# Editing a nanobody against a ferritin-like protein

The starting design is a nanobody (VHH) that lies across the helices of a ferritin-like domain-containing protein from Hyphomicrobiales, using all three CDR loops and part of its framework. All structures and outcomes here are computed predictions, untested by experiment.

Target sequence: MAIQNMNDLFLYQLKDIYFAENQIVKALPKMSEKAIAPGLSEAFDAHLTETEEHVARLNRIFELIGQQPHGEECPAIEGIIEEAEELMGQIDRENTLDAALIAAAQAVEHYEITRYGTLAAWAGALGLDEVADILMQTLEEEHAADAALTDLGTDRINAASVDEIEEFKAAAG

Starting nanobody: QVQLQESGGGLVQPGGSLRLSCAASGSTSRILLMGWYRQPPGKQREWVATILRVGKPYYADSVKGRFAISRDNAKNTVYLQMNDLKPEDTAVYYCNAITPDDDSWGQGTQVTVSS

A model of the two together, with the target as the first chain:
């Protein structure tokens, strides 16, 4: 379908994020299983519940605009997830694996933050105030998830940096 | 793979009730959100209700207050209690479940509301 106006663009991008959220719902249980730190695993499990809510909210949004829920393949999220999976397959060291999981999760969060911010702004411009409010709620939750990952990354990076710096210094020595 | 089988459809008079069931079998250890959709005659499939893994439900406006979705995770089954049925509720009802590996759909069960 050709994109001829803002309404078409909004619908196209809404279908794109719907696909992406469904891919993320599938990825989060796998990431939780791979996480070594209990706090990281718990963060992924909590965000899984939030992401399921985001899918349900998108179903509601599709109803509000008179469209059936339908995803359009999202190459961006597929690429982020594929790259993360390839990297995880190469990591044996537990602290390095957790750091990579956090990095992958934050790449996903920032993709979602960008999309939801744009969609909320477009919904507002189109006069779809209830839709905009729903999109803003999800955006706020994605920001909070990203902040939680940043905190976990700082703690994990500090622990890994102490161990790796000592090992690097010994080898160089 | 998860296999889904709907049941409980049938013919009912306006104002009546039906309870749909959707039993999941196969690799069911990690079923996430589940839902019900329907396809009215000659129309596109439309969303009816979603229930999260933790049991929180969401409904389309057209069924809110009349339909109730629930799930029994021990039985890997989702239900749709349909009350105060109207002729516009006539459709094939489909169950959907998401797992980390795929999206699964049932074959559908017919609900007909007519006098």
């Amino acid at each position: 379908m050709a994109i001829q106006n803002m309404n078409d663009l909004f619908l196209y991008q809404l279908k794109d994020i719907y696909f992406a959220e469904n891919q993320i719902v599938k990825a989060l249980p796998k990431m939780s299983e791979k996480a070594i730190a209990p706090g990281l695993s718990e963060a992924f499990d909590a965000h899984l519940t939030e992401t399921e809510e985001h899918v349900a909210r998108l179903n509601r949004i599709f109803e509000l605009i008179g469209q059936q829920p339908h995803g359009e393949e999202c190459p961006a999220i597929e690429g982020i997830i594929e790259e993360a999976e390839e990297l995880m397959g190469q990591i044996d060291r537990e602290n390095t694996l957790d750091a990579a999981l956090i990095a992958a999760a934050q790449a996903v969060e920032h993709y979602e933050i960008t999309r939801y911010g744009t969609l909320a702004a477009w919904a507002g411009a189109l006069g779809l105030d209830e839709v905009a409010d729903i999109l803003m709620q999800t955006l706020e939750e994605e920001h909070a998830a990203d902040a939680a990952l940043t905190d976990l990354g700082t703690d994990r990076i500090n622990a890994a940096s102490v161990d790796e710096i000592e090992e690097f210094k010994a080898a160089a020595g | 793979q998860v296999q889904l089988q709907e049941s409980g459809g049938g013919l009912v008079q306006p104002g009546g009730s039906l309870r749909l069931s959707c039993a999941a079998s196969g690799s069911t250890s990690r079923i996430l959100l589940m839902g019900w959709y329907r396809q009215p005659p000659g129309k596109q499939r439309e969303w009816v209700a979603t229930i999260l893994r933790v049991g929180k439900p969401y409904y389309a406006d057209s069924v809110k207050g009349r339909f109730a979705i629930s799930r029994d995770n021990a039985k890997n089954t989702v239900y749709l209690q349909m009350n105060d049925l109207k002729p516009e509720d006539t459709a094939v009802y489909y169950c959907n479940a998401i797992t980390p590996d795929d999206d699964s759909w049932g074959q559908g069960t017919q609900v007909t509301v007519s006098s």

Numbering runs sequentially along each chain, not by an antibody scheme. CDR1 meets the target's nonpolar Val25, Pro29, Leu48 and Val55, CDR2 faces its acidic Glu52 and Glu53, and CDR3 reaches its Lys26 and Lys30. Each mutant is compared with the parent sequence, the best design so far.

## Mutant 1

What does Leu32Ala + Thr50Leu + Thr99Ile + Asp103Ser do across the three loops?

Result: The predicted effect is strongly negative, and the mutant cannot be placed reliably. In the parent, Leu32 rests against target Val25, Pro29 and Leu48, Thr50 hydrogen-bonds to target Asn59, and Asp103 forms a salt bridge with target Lys26, which Thr99 only grazes. Lost nonpolar surface and lost polar bonds could both contribute.

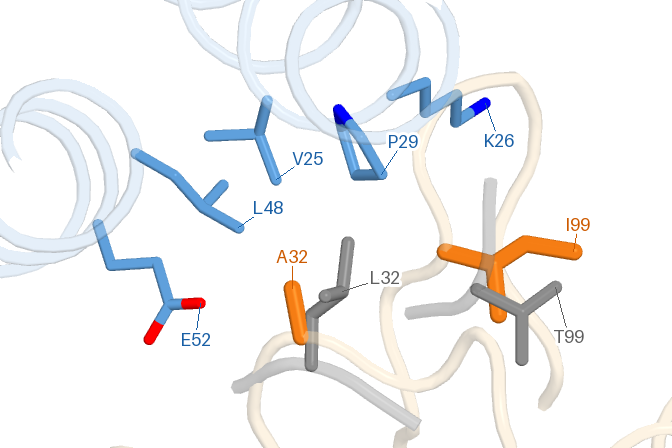
Leu32Ala and Thr99Ile overlaid on the parent's pose, with old side chains gray, new ones orange, and target residues including Val25, Lys26 and Leu48 blue. Each close-up shows one of several predicted models, with close polar atoms joined by dashes; the text goes by what most predictions agree on, which may be fewer bonds.

## Mutant 2

How does Leu32Lys + Leu33Arg + Leu52Tyr + Arg53Tyr fare in CDR1 and CDR2?

Result: It is expected to hurt badly, with no dependable binding arrangement. Positive charges replace leucines that touch target Val25, Leu48 and Val55. Tyrosines replace Leu52, which lies against target Glu52 and Glu53, and Arg53, which bonds to target Thr49 and Glu52. Burying charge against nonpolar residues is one plausible cost.

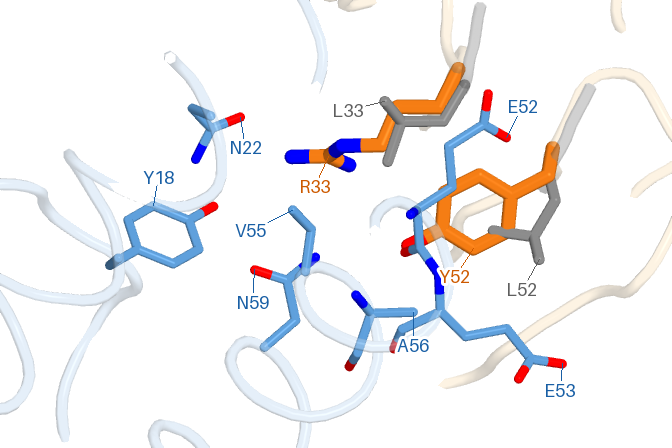
Leu52Tyr and Leu33Arg on the parent's pose, near target Glu52, Glu53 and Val55.

## Mutant 3

What follows from Leu33Tyr + Pro100Asp?

Result: A large negative effect is predicted, and the pose becomes uncertain. Binder Leu33 sits against target Glu52 and Val55, where tyrosine may be too bulky. In CDR3, Pro100 meets target Pro29 and Lys30 with a rigid ring that aspartate lacks. Either edit could be responsible.

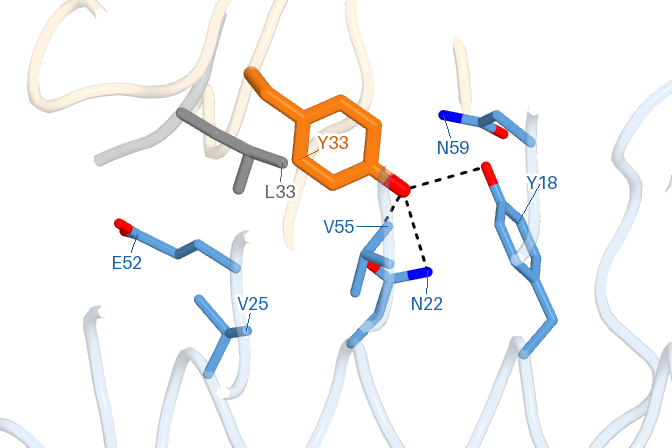
Leu33Tyr with target Tyr18, Glu52 and Val55.

## Mutant 4

What happens with Arg30Gly + Leu33Tyr + Tyr59Val + Asp102Ser?

Result: The predicted effect is strongly negative, with no trustworthy placement. Glycine cannot keep Arg30's salt bridge to target Glu33, while Tyr59 and Asp102 only brush target Glu63 and Lys26, respectively. Leu33Tyr recurs, which casts suspicion on it without isolating it.

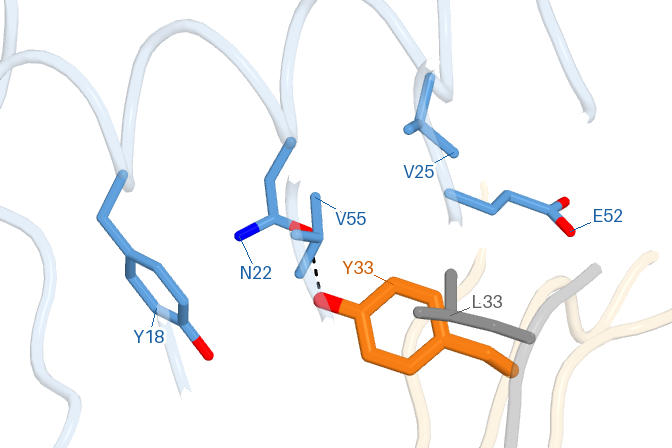
Leu33Tyr among target Asn22, Val25, Glu52 and Val55.

## Mutant 5

What does Ile98Leu do in CDR3?

Result: It is expected to hurt greatly. Binder Ile98 leans on target Lys26, and with leucine the nanobody has no clear pose. Both side chains are nonpolar and equal in size, so isoleucine's branching next to the backbone may matter for the fit or the loop's shape.

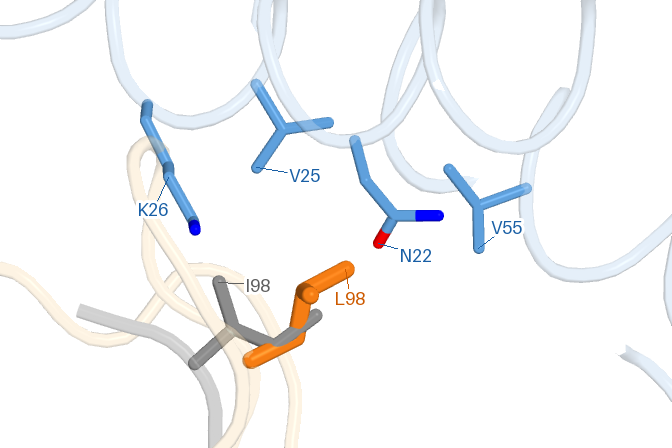
Ile98Leu on the parent's pose, beside target Asn22, Val25 and Lys26.

## Mutant 6

How does CDR1 respond to Arg30Ser + Leu32Ala?

Result: The predicted effect is large and negative, leaving the placement unresolved. Serine cannot replace Arg30's salt bridge to target Glu33, and alanine offers less surface than leucine to target Val25, Pro29 and Leu48. Shortening both may leave the loop too little contact.

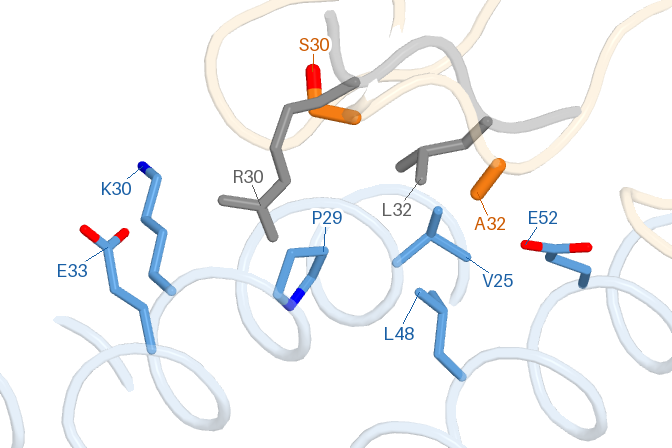
Leu32Ala and Arg30Ser with target Val25, Pro29, Glu33 and Leu48.

## Mutant 7

What is the effect of Lys56His in CDR2?

Result: It is expected to hurt. Binder Lys56 forms a salt bridge with target Glu53, which the shorter, mostly neutral histidine hardly reaches. That loss is the likely cause, though binder Arg30 also leaves target Pro29, and binder Pro100 loses its backbone hydrogen bond to target Lys30.

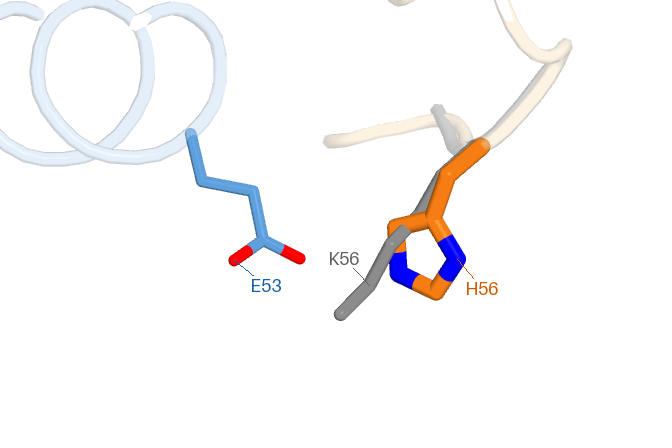
Lys56His with target Glu53.

## Mutant 8

What comes of Leu32His + Leu33Ile + Val54Ile + Thr99Ser?

Result: The predicted effect is strongly negative, and no reliable pose emerges. Three edits are conservative, at positions touching target Glu52, Val55, Thr49 and, faintly, Lys26. Leu32His brings a polar ring to target Val25, Pro29 and Leu48, making it the likeliest cause, though it is not tested alone.

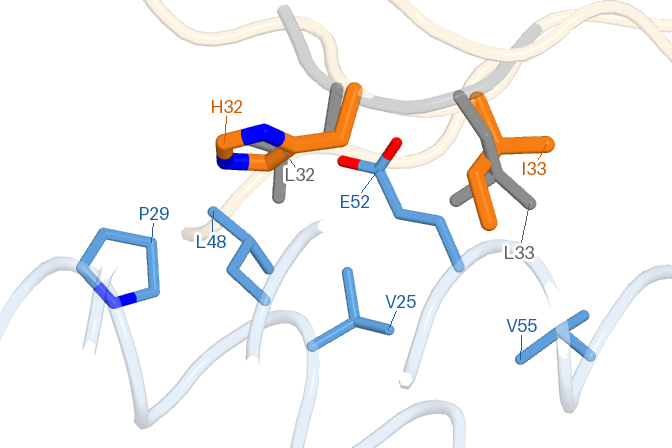
Leu32His and Leu33Ile with target Val25, Leu48, Glu52 and Val55.

## Mutant 9

What comes of Leu32Thr + Leu33Ile + Arg53His + Val54Ile?

Result: The predicted effect is positive, and all four edits enter the parent sequence. His53 gives up arginine's salt bridge to target Glu52 and hydrogen bond to target Thr49. Instead it nestles against target Leu48, Thr49 and Glu52, keeping the backbone hydrogen bond to Glu52 and adding another hydrogen bond there.

Binder Thr32 keeps target Val25 and Leu48 but releases Pro29, while both isoleucines preserve their predecessors' contacts. In the framework, Tyr37 gains a hydrogen bond to target Tyr18 and contact with target Pro69, and Arg45 reaches target Gln68. Histidine's close fit may contribute, but no edit can be credited alone.

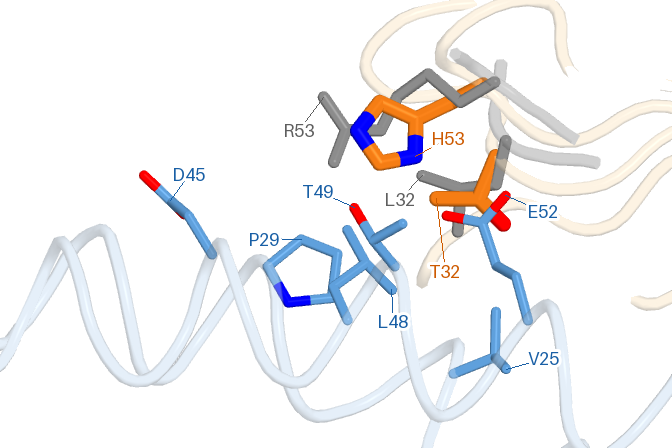
Arg53His and Leu32Thr with target Val25, Leu48, Thr49 and Glu52.

## Mutant 10

How does Leu52Gly + Tyr58Trp + Thr99Arg + Pro100Phe fare in CDR2 and CDR3?

Result: It is expected to hurt severely, with the pose left in doubt. Glycine removes the side chain lying against target Glu52 and Glu53. The other edits add bulk near target Ala56, Lys26 and Pro29, and arginine brings positive charge toward that lysine. A cavity, crowding or repulsion could each contribute.

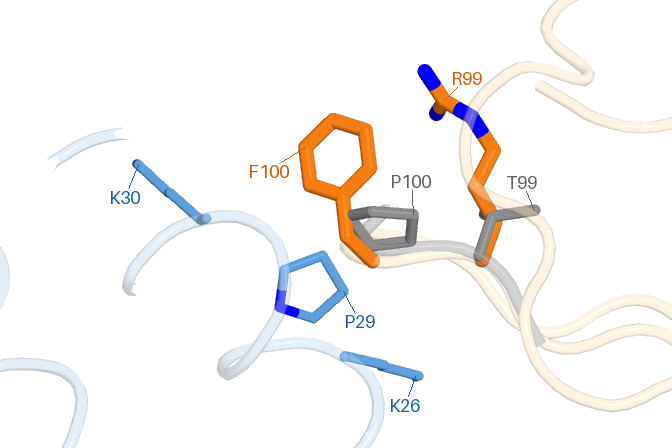
Pro100Phe and Thr99Arg with target Lys26, Pro29 and Lys30.

## Mutant 11

What does Arg30Ile do in CDR1?

Result: It is expected to help and is carried forward. Isoleucine keeps the contact with target Pro29 but gives up the salt bridge to target Glu33, and binder Arg45 leaves target Gln68. That salt bridge appears dispensable. A nonpolar side chain may suit the proline ring, but the contacts alone do not explain the gain.

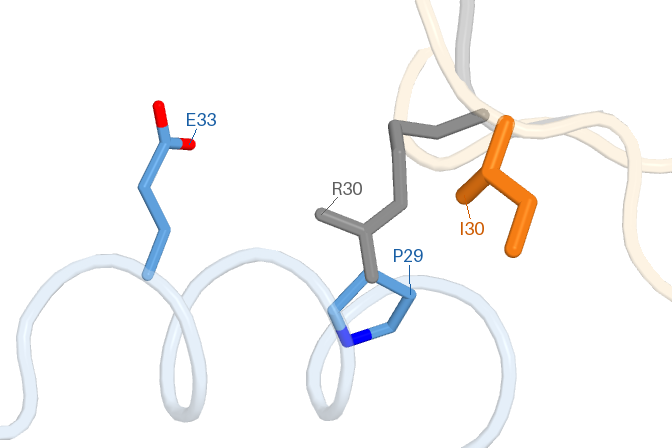
Arg30Ile with target Pro29 and Glu33.

## Mutant 12

What happens with Thr32Arg?

Result: The predicted effect is strongly negative, and the nanobody has no settled placement. Binder Thr32 fits against target Val25 and Leu48. A long, charged side chain probably suits neither the space nor these nonpolar neighbours.

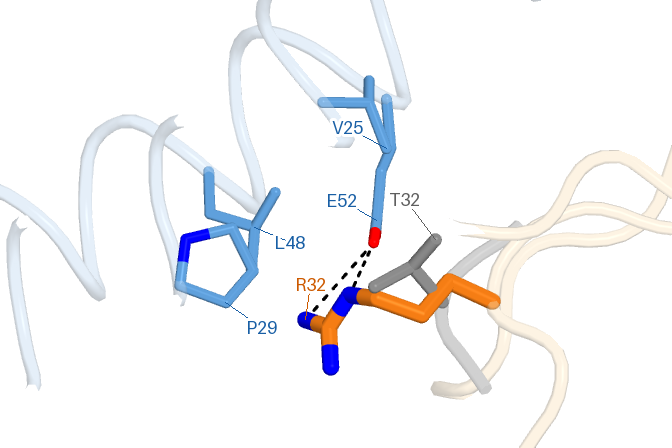
Thr32Arg with target Val25, Pro29 and Leu48.

## Mutant 13

How does Thr32Phe compare with the parent sequence?

Result: It is expected to hurt greatly. Phenylalanine keeps target Val25 and Leu48 and adds Pro29. However, binder Ile30 loses target Pro29, and binder His53 loses target Leu48 and Thr49. The large ring seems to gain its contact by displacing its neighbours.

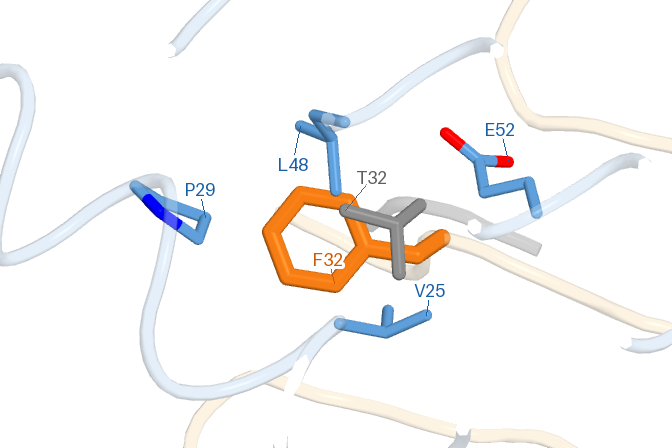
Thr32Phe with target Val25, Pro29 and Leu48.

## Mutant 14

What does Pro100Gln change in CDR3?

Result: The predicted effect is negative. Glutamine retains the contacts with target Pro29 and Lys30, including the backbone hydrogen bond to Lys30, but binder Ile30 slips off Pro29. Proline's rigidity may matter in a way these contacts do not show.

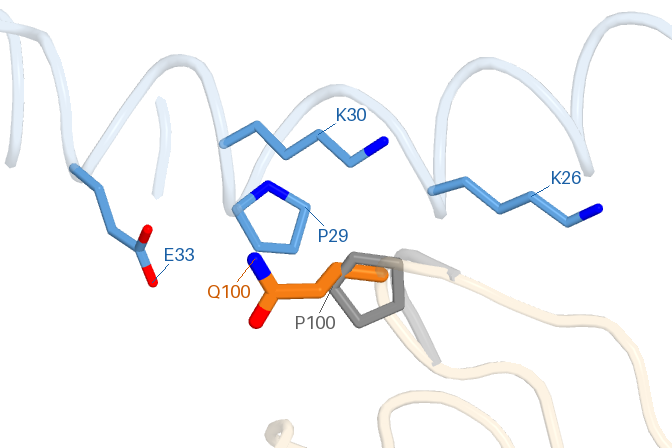
Pro100Gln with target Lys26, Pro29 and Lys30.

## Mutant 15

What follows from Thr32Asn + Leu52Tyr?

Result: A large negative effect is predicted, without a reliable pose. Asparagine lacks the methyl group threonine can offer target Val25 and Leu48, while tyrosine may overfill leucine's place against target Glu52 and Glu53. Their contributions cannot be separated.

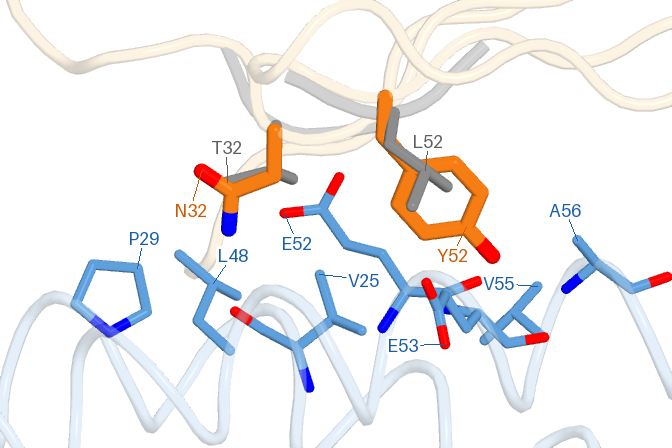
Leu52Tyr and Thr32Asn on the parent's pose, near target Val25, Leu48, Glu52 and Glu53.

## Mutant 16

How does CDR2 respond to Leu52Val + Tyr58Leu?

Result: The pair is expected to hurt badly, and the placement is uncertain. Binder Tyr58 rests on target Glu53 and Ala56 and hydrogen-bonds to Glu53, which a leucine side chain cannot do. Valine may also fall short of Leu52's contacts with target Glu52 and Glu53.

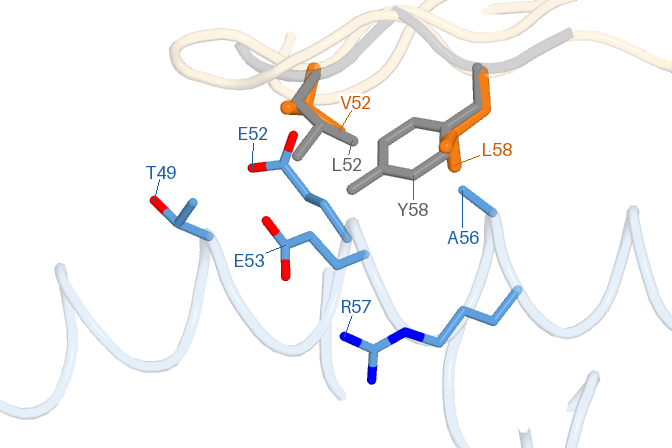
Leu52Val and Tyr58Leu on the parent's pose, near target Glu52, Glu53 and Ala56.

## Mutant 17

What is the effect of Met34Ala + Thr99Ser in CDR1 and CDR3?

Result: The predicted effect is positive, and both edits are kept. Before and after, binder position 34 makes no lasting target contact and position 99 only grazes target Lys26. Elsewhere, binder Ile33 gains a backbone hydrogen bond to target Glu52, and framework Arg45 and Trp47 meet target Gln68 and Glu63, respectively. Binder Ile30 and Thr32 lose target Pro29 and Val25. The benefit seems indirect, perhaps from a shift in how the loops sit.

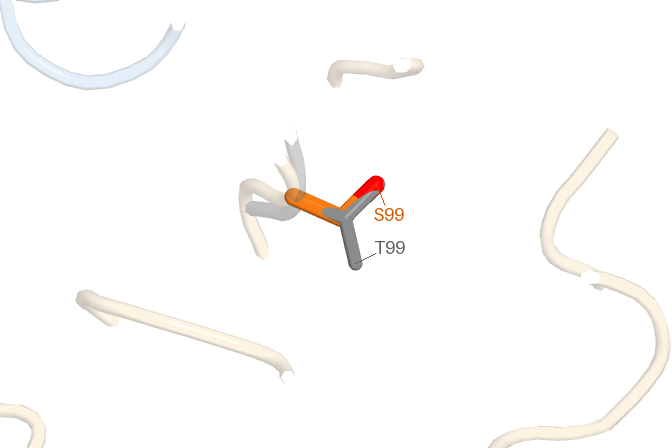
Thr99Ser, with no target residue near enough to be drawn.

## Mutant 18

What happens with Ile33Met + Leu52Asn + His53Val + Asp102Glu?

Result: It is expected to hurt severely, with no dependable pose. Binder Ile33, Leu52 and His53 all touch target Glu52, and valine cannot make histidine's side-chain hydrogen bond. Asp102 only skims target Lys26, so disruption around Glu52 is the more plausible cause.

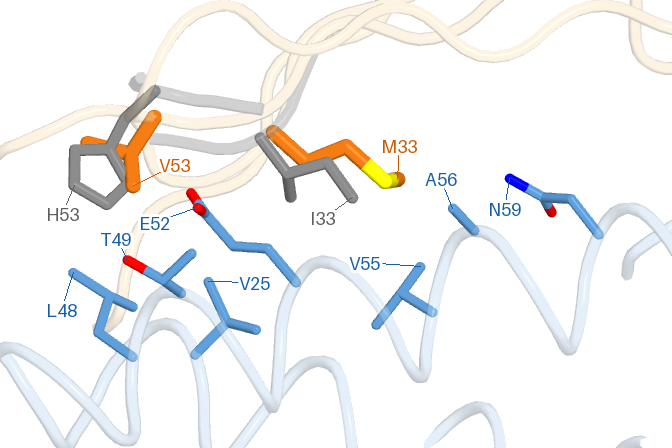
Ile33Met and His53Val on the parent's pose, near target Leu48, Thr49, Glu52 and Val55.

## What does this target want from a binder?

The best design is mutant 17, predicted to be far better than the start. It carries Arg30Ile + Leu32Thr + Leu33Ile + Met34Ala + Arg53His + Val54Ile + Thr99Ser, and its interface is modelled with confidence.

Final nanobody: QVQLQESGGGLVQPGGSLRLSCAASGSTSIITIAGWYRQPPGKQREWVATILHIGKPYYADSVKGRFAISRDNAKNTVYLQMNDLKPEDTAVYYCNAISPDDDSWGQGTQVTVSS

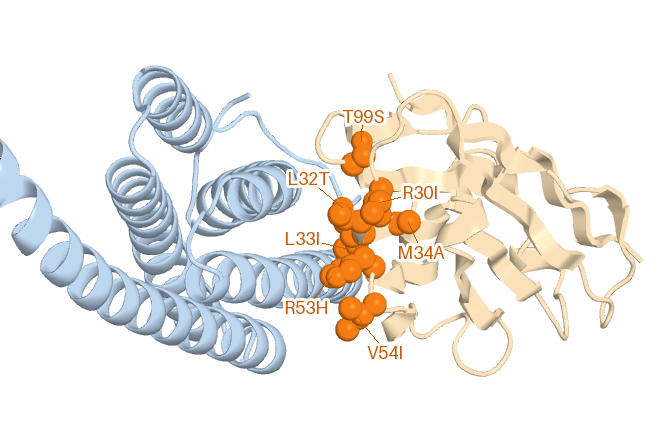
The final complex, with the target pale blue, the binder pale orange and side chains that differ from the start as orange spheres.

The predictions favor a close fit around target Glu52, made by aliphatic Ile33 and Leu52 and the hydrogen-bonding ring of His53. Nearby, they favor binder Ile54 against target Thr49, positively charged Lys56 opposite target Glu53, and aromatic Tyr58 over target Ala56. Binder position 32 does best with compact threonine beside target Leu48, although that edit arrives with others.

In CDR3, the predictions favor branched Ile98 against target Asn22, Val25 and Lys26, and rigid Pro100 against target Pro29 and Lys30. The modelled interface extends further: binder Tyr37 and Thr50 hydrogen-bond to target Asn59, binder Trp47 covers target Asn59, Arg60 and Glu63, and binder Asp61 pairs with that arginine. No mutant tests the framework residues.

The clearest things to avoid, each predicted to hurt alone, are arginine or phenylalanine at binder position 32, Lys56His, Ile98Leu and Pro100Gln. Tyrosine at binder position 33 and replacements of Leu52 also look unfavorable, though they appear only in combinations.